# Designing a nanobody against an Acinetobacter SinR family protein

The target is a SinR family protein from Acinetobacter: MMKRRYIICLQNLTEEHNNKLREFFKSNGLGWWHWVGDTWFVTDSSDKFSAGDIRNKVKEIVPGERFVVVEINEKSDTWAGVTTNDPEKKMFSWFKKVWKK

The starting nanobody, numbered sequentially along its chain: QVQLQESGGGLVQAGGSLRLSCAASGSTISRYDMGWYRQAPGKQRELVAVIVGEGINYADSVKGRFTISRDNAKNTVYLQMDSLRPEDTAVYYCNATPKYGSSEEYWGQGTQVTVSS

Co-folded model of the target and the binder:
């Protein structure tokens, strides 16, 4: 299986949030790296999770916060995010129109 | 850095109980999320139970029968195994993952549990 690699850009994390994120990662065999602020690098060696799957779970853990999940690999990338206070849906417009190119 | 040694395995009849212990040295278990995994012959190692912060998760196959606990003063993690079944036969491994930095895993050498019918 090919290892999938994600960057999760989060903010305003508490110790309880960090515990729940690690619980999700450990229970699902996901590797993680958390040295810089509230940003996590995550690996999935079992090819079980898309960026959207991770975004959905993280949304449950950290409700009401903005964040983005970005997948990086040799051939392609994917992303999924949650926004707040963005009624015109501008936060991810650049990702859809510019980043993927 | 942390070193883990399991004990308490053995042969037991179906319906019986065992208590596994995982003694840690070289570091305090309070710095780690602790867990138990198992590997039956010809199968991949699978999660049995984990303690992450105050949260505890069990594999569906052991819920209600197994209980994970920790004793920080003794630097030891336990797995109480009740209502044992032949399907629980495996080598049981203690696991530690740091709470901070990166998810480097530390493993014990394992203890055999054999459940006879």
């Amino acid at each position: 299986m090919m290892k999938r690699r994600y960057i999760i850009c989060l903010q305003n994390l508490t110790e309880e949030h960090n515990n729940k994120l690690r619980e999700f990662f450990k229970s699902n065999g996901l590797g993680w790296w958390h040295w810089v602020g509230d940003t996590w690098f995550v690996t999935d060696s079992s090819d079980k999770f898309s960026a959207g799957d991770i975004r959905n779970k993280v949304k449950e853990i950290v409700p009401g916060e903005r964040f983005v999940v970005v997948e990086i690999n040799e051939k392609s990338d994917t992303w999924a995010g949650v926004t707040t206070n963005d009624p015109e849906k501008k936060m991810f417009s650049w990702f859809k129109k510019v980043w993927k190119k | 850095q942390v070193q883990l040694q399991e004990s308490g395995g053995g042969l037991v009849q179906a319906g019986g109980s065992l208590r596994l212990s995982c003694a840690a040295s070289g570091s305090t278990i309070s710095r780690y999320d602790m867990g138990w995994y198992r590997q039956a012959p010809g199968k991949q190692r699978e999660l049995v139970a984990v303690i992450v912060g105050e949260g505890i998760n069990y594999a569906d196959s052991v819920k209600g029968r197994f209980t994970i606990s920790r004793d920080n003063a003794k630097n030891t993690v336990y797995l109480q195994m009740d209502s044992l079944r032949p399907e629980d036969t495996a080598v049981y491994y203690c696991n530690a993952t740091p709470k901070y930095g990166s998810s480097e895993e530390y493993w014990g050498q394992g203890t055999q549990v054999t459940v006879s019918s």

All structures and binding outcomes here are computed predictions, not assay results.

## V50L + P98S + Y100T

Is V50L + P98S + Y100T an improvement or a regression from the starting design?

Prediction: An improvement, so all three changes carry forward.

Leu50 in CDR2 rests against target Lys26, as valine does. In CDR3, Thr100 meets target Trp35 and takes over Gly101's backbone hydrogen bond to target His34, while Lys99 gains one to the target's Trp32. Replacing rigid Pro98 may permit this rearrangement, but no change is tested alone.

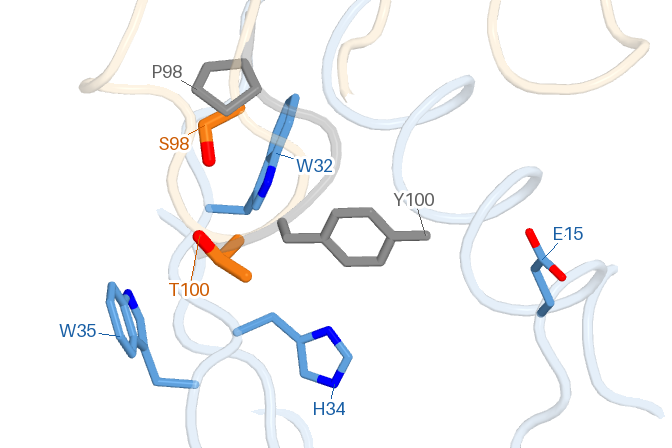
Y100T and P98S near target Glu15, Trp32, His34 and Trp35, with old side chains gray, new ones orange and target residues blue. Here and below, any dashes link polar atoms that lie close in one sampled model; only those that persist from model to model count as bonds in the text.

## L50I

True or false: would L50I favor binding over the best design so far?

Prediction: False; it would disfavor binding.

Ile50 still meets target Lys26, as framework Tyr37 now does too. The contacts leave the decline unexplained, though isoleucine's branch near the backbone may fit less comfortably.

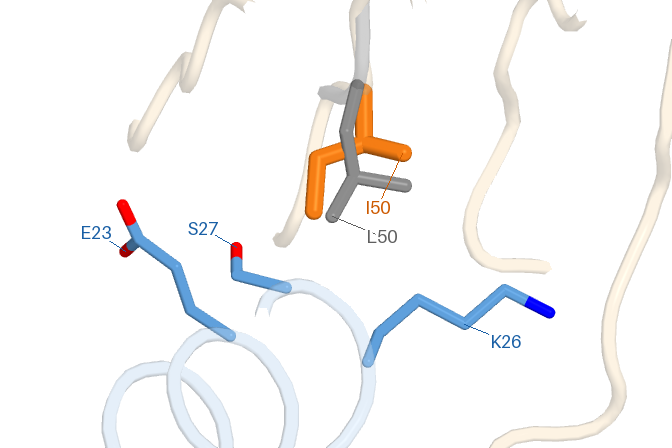
L50I beside target Glu23, Lys26 and Ser27.

## V52T + T97R + S98N

Is binding lower or higher after V52T + T97R + S98N?

Prediction: Much lower.

The variant cannot be placed reliably on the target. Beforehand, CDR2's Val52 nestles against the target helix at Asn19, Arg22 and Glu23, and CDR3's Thr97 hydrogen-bonds to target Lys26. Threonine makes the first site more polar, and arginine could repel that lysine; either might contribute.

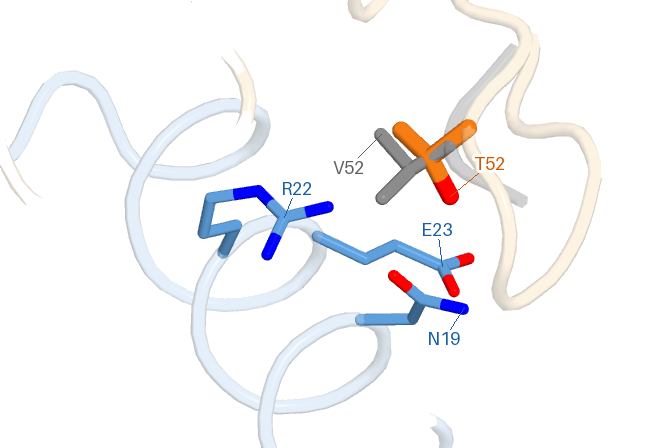
V52T near target Asn19, Arg22 and Glu23, with the variant laid onto the earlier design's pose.

## N95D + G101F

How does affinity respond to N95D + G101F?

Prediction: It rises, and both changes are kept.

In CDR3, Asn95 only grazes target Lys26, whereas negatively charged Asp95 forms a salt bridge with it. Phe101 puts a ring against target Trp33 and Trp35, where glycine offers no side chain. Either could supply the gain.

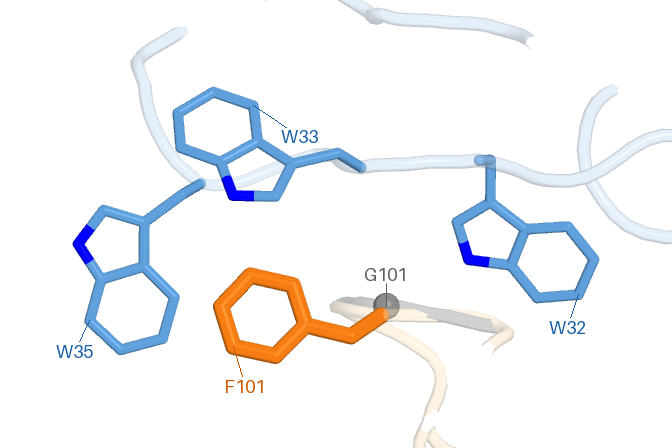
G101F beside target Trp32, Trp33 and Trp35.

## V52T + T100I + S102F

Up, down or flat: where does V52T + T100I + S102F send binding?

Prediction: Sharply down.

No dependable pose emerges. In the best design so far, CDR3's Ser102 lies against target Gly31 and Trp32 and hydrogen-bonds to the latter's backbone. Phenylalanine lacks a hydroxyl and may crowd this strand, although the other changes remain suspects.

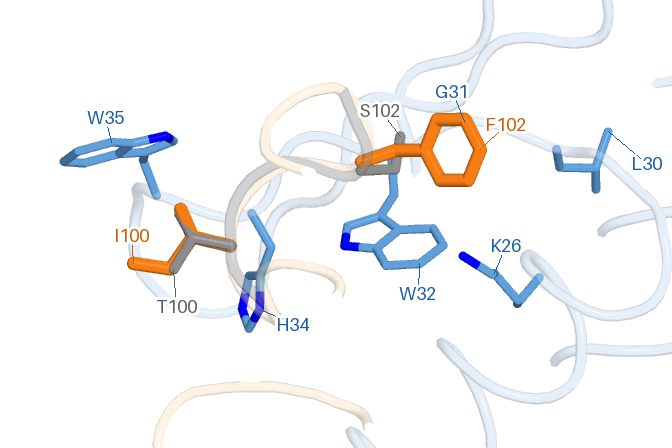
S102F and T100I near target Lys26, Leu30, Gly31, Trp32, His34 and Trp35.

## T100Q + F101S

What effect does T100Q + F101S have on affinity?

Prediction: None discernible, so the best design so far stays.

Gln100 preserves threonine's contact with target Trp35 and its backbone bond to target His34. Ser101 trades aromatic packing for a hydrogen bond to the same tryptophan. In this pairing, a ring at binder position 101 appears dispensable.

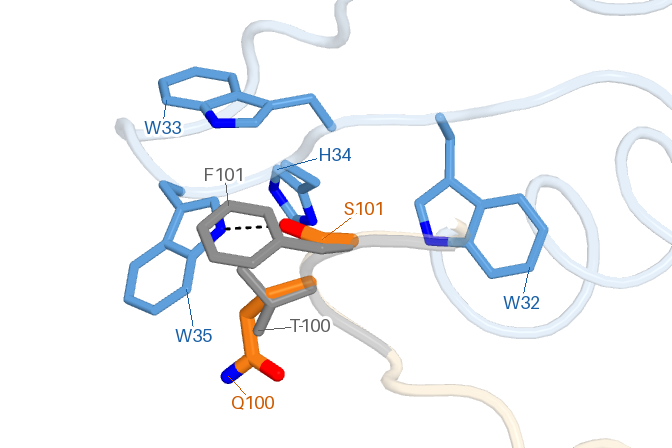
T100Q and F101S near target Trp32, Trp33, His34 and Trp35.

## V52S + D95E

Does V52S + D95E improve on the best design so far, or regress?

Prediction: A large regression.

Glu95 maintains the salt bridge to target Lys26. Ser52, smaller and more polar than valine, keeps target Asn19 but loses Arg22 and Glu23. That lost packing is the likelier cause, though the longer acid could also matter.

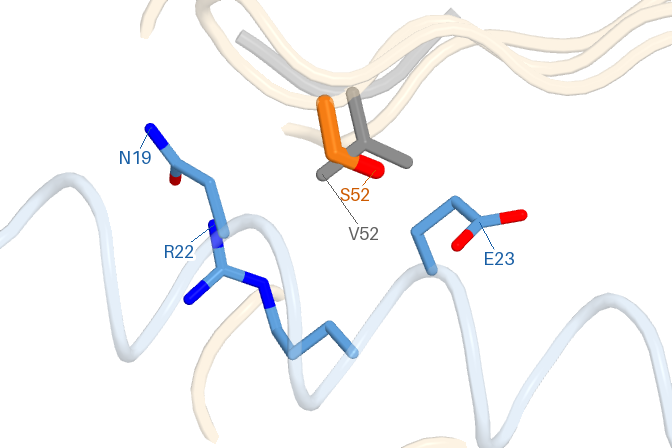
V52S beside target Asn19, Arg22 and Glu23.

## S98L

True or false: would S98L favor binding?

Prediction: False; it would strongly disfavor binding.

Serine and leucine at this CDR3 position both merely brush target Trp32, so the contacts offer no explanation. The bulkier side chain may disturb the loop's shape.

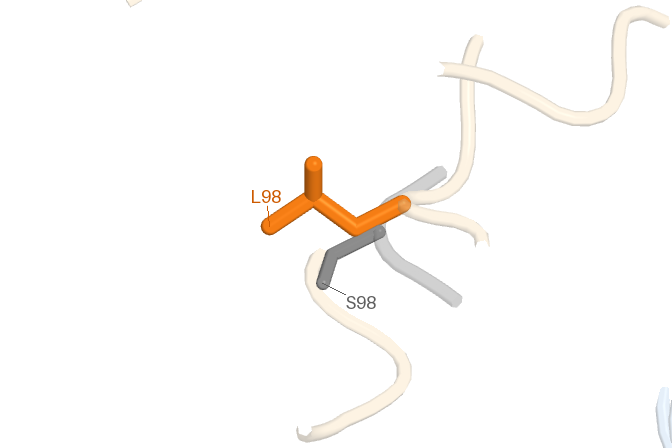
S98L, with no target residue close enough to be drawn.

## L50A + I56L

Does L50A + I56L leave binding lower or higher?

Prediction: Far lower.

Ala50 retains target Lys26 but gives up leucine's contact with Glu23, while CDR2 position 56 stays peripheral. Binder Asn57 gains a hydrogen bond to target Glu23, but binder Glu105 loses its salt bridge to Lys26. Shrinking position 50 plausibly loosens the fit along the helix.

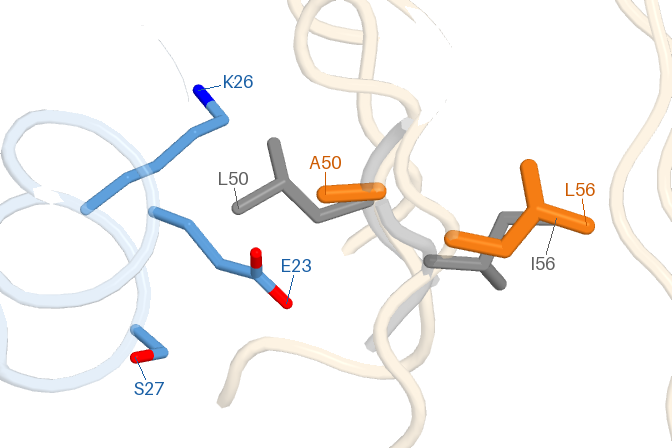
L50A and I56L near target Glu23, Lys26 and Ser27.

## G55R + S98P + F101G

What happens to affinity with G55R + S98P + F101G?

Prediction: It falls.

Where CDR2's Gly55 hardly reaches the target, Arg55 forms salt bridges with Glu16 and Glu23, though it also approaches positively charged Lys20. CDR3 loses the Phe101 ring and reverts toward its starting arrangement, with Gly101 replacing Thr100 as the partner of target His34. These reversions may mask any benefit from arginine.

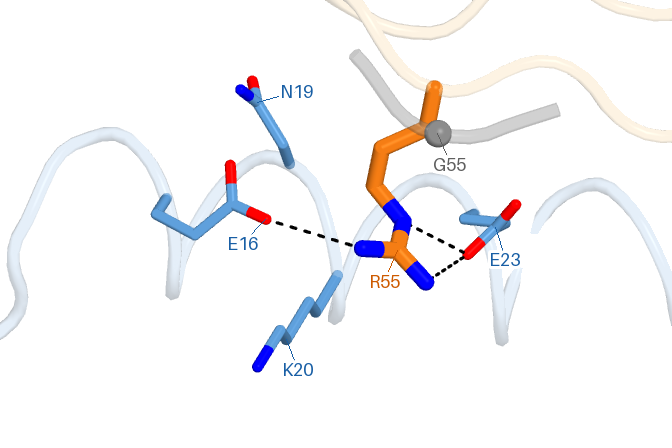
G55R among target Glu16, Asn19, Lys20 and Glu23.

## G53P

Does G53P move binding up, down or leave it flat?

Prediction: Down, by a wide margin.

Pro53 presses on target Asn19, which glycine only skims, and binder Glu54 now meets target Glu16. Added contact does not explain a loss; proline may forbid a backbone shape that CDR2 needs.

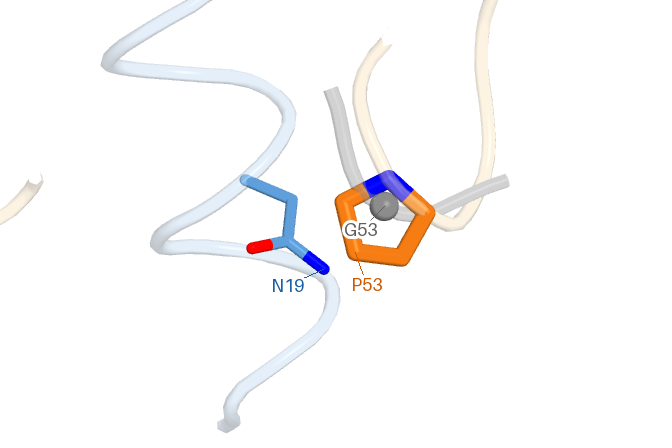
G53P beside target Asn19, with the old binder laid onto the new pose.

## D33Y + V52L

How does D33Y + V52L affect affinity?

Prediction: Affinity decreases greatly.

The variant's position on the target is uncertain. Tyrosine cannot reproduce the salt bridge from CDR1's Asp33 to target Arg22, and Leu52 adds bulk where valine already meets that arginine. Both changes affect the same spot, and their shares cannot be separated.

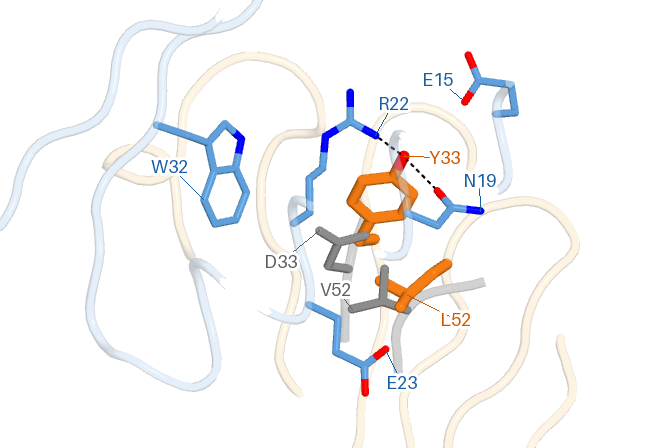
D33Y and V52L near target Glu15, Asn19, Arg22, Glu23 and Trp32.

## G53T + F101Y + S102E

Is G53T + F101Y + S102E an advance or a regression?

Prediction: A severe regression.

There is no trustworthy pose to inspect. Tyr101 only adds a hydroxyl to the ring, but Thr53 restricts CDR2's backbone, and Glu102 brings length and charge where serine sits snugly against target Gly31 and Trp32. The latter two seem likelier causes.

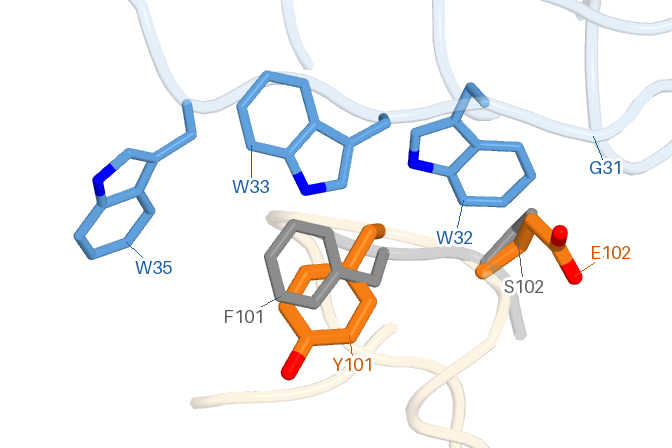
S102E and F101Y near target Gly31, Trp32, Trp33 and Trp35.

## D95A

True or false: would D95A favor binding?

Prediction: False; it would weaken binding.

Ala95 makes no lasting target contact, and the salt bridge to target Lys26 disappears. Binder Thr97 now leans on that lysine, apparently without compensating. This isolated change supports a role for the aspartate's charge.

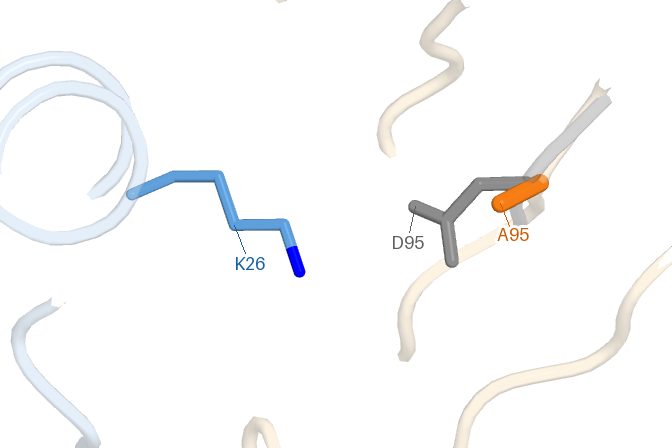
D95A beside target Lys26.

## D33V + K99R

Is binding higher or lower with D33V + K99R?

Prediction: Much lower.

No convincing complex forms in the model. Valine removes Asp33's charge pairing with target Arg22, while Arg99 keeps a positive charge where Lys99 already sits near that arginine. Unbalanced repulsion is a possible cause.

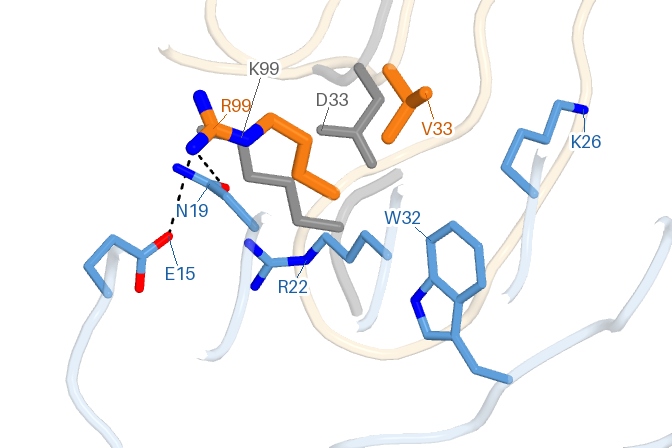
K99R and D33V near target Glu15, Asn19, Arg22, Lys26 and Trp32.

## D95N + T100Y + F101G

Which way does affinity go with D95N + T100Y + F101G?

Prediction: It falls.

Neutral Asn95 forfeits the salt bridge to target Lys26, and Gly101 loses the ring's packing against target Trp33 and Trp35; both losses may contribute. Tyr100 retains the backbone bond to target His34, so that bond does not require threonine.

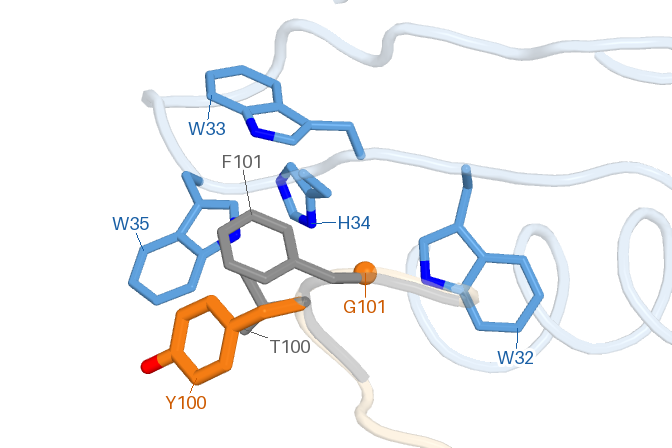
T100Y and F101G near target Trp32, Trp33, His34 and Trp35.

## G55Y

Up, down or flat: what does G55Y do to binding?

Prediction: Up, and the change is kept.

Glycine leaves this part of the target helix almost uncovered. Tyr55 spreads across its Glu16, Asn19, Lys20 and Glu23 and hydrogen-bonds to Glu16. Binder Glu54 also gains a hydrogen bond to target Asn19, despite nearing the like-charged Glu16. A broad, neutral ring with a polar tip seems to suit this surface of mixed charges.

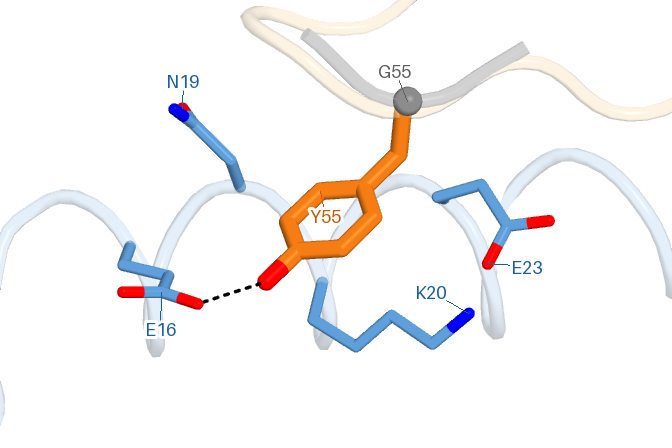
G55Y among target Glu16, Asn19, Lys20 and Glu23.

## The best design overall

The best design carries V50L + G55Y + N95D + P98S + Y100T + G101F. It is predicted to bind far better than the start, with a confidently modelled interface.

Its sequence: QVQLQESGGGLVQAGGSLRLSCAASGSTISRYDMGWYRQAPGKQRELVALIVGEYINYADSVKGRFTISRDNAKNTVYLQMDSLRPEDTAVYYCDATSKTFSSEEYWGQGTQVTVSS

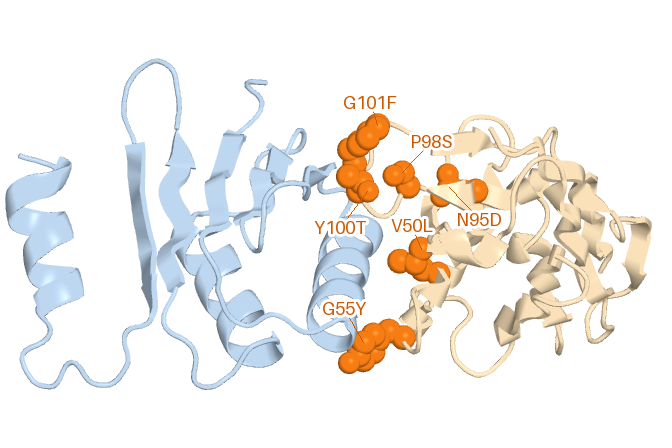
The final complex, with the target pale blue, the binder pale orange and side chains that differ from the start as orange spheres.

## What this target wants from a binder

Along the target helix, the predictions favor acids facing the positive side chains: binder Asp33 opposite Arg22, and binder Asp95 and Glu105 opposite Lys26. They also favor well-fitted packing from the binder's Leu50, Val52 and Tyr55. Every variant replacing Asp33 or Val52 fares much worse in the predictions, although each carries other changes too.

At the target's tryptophan-rich strand and loop, the predictions favor backbone hydrogen bonds from binder Lys99 and Ser102 to Trp32, and from binder position 100 to His34. A small serine appears to suit position 102. Positions 100 and 101 are more flexible in their demands, with glutamine and serine together matching threonine and phenylalanine.

The clearest things to avoid in the binder, each predicted to hurt on its own, are isoleucine at 50, proline at 53, alanine at 95 and leucine at 98. Keeping Gly53 and Ser98 is favored even though they scarcely meet the target, probably because they help the loops hold their shape.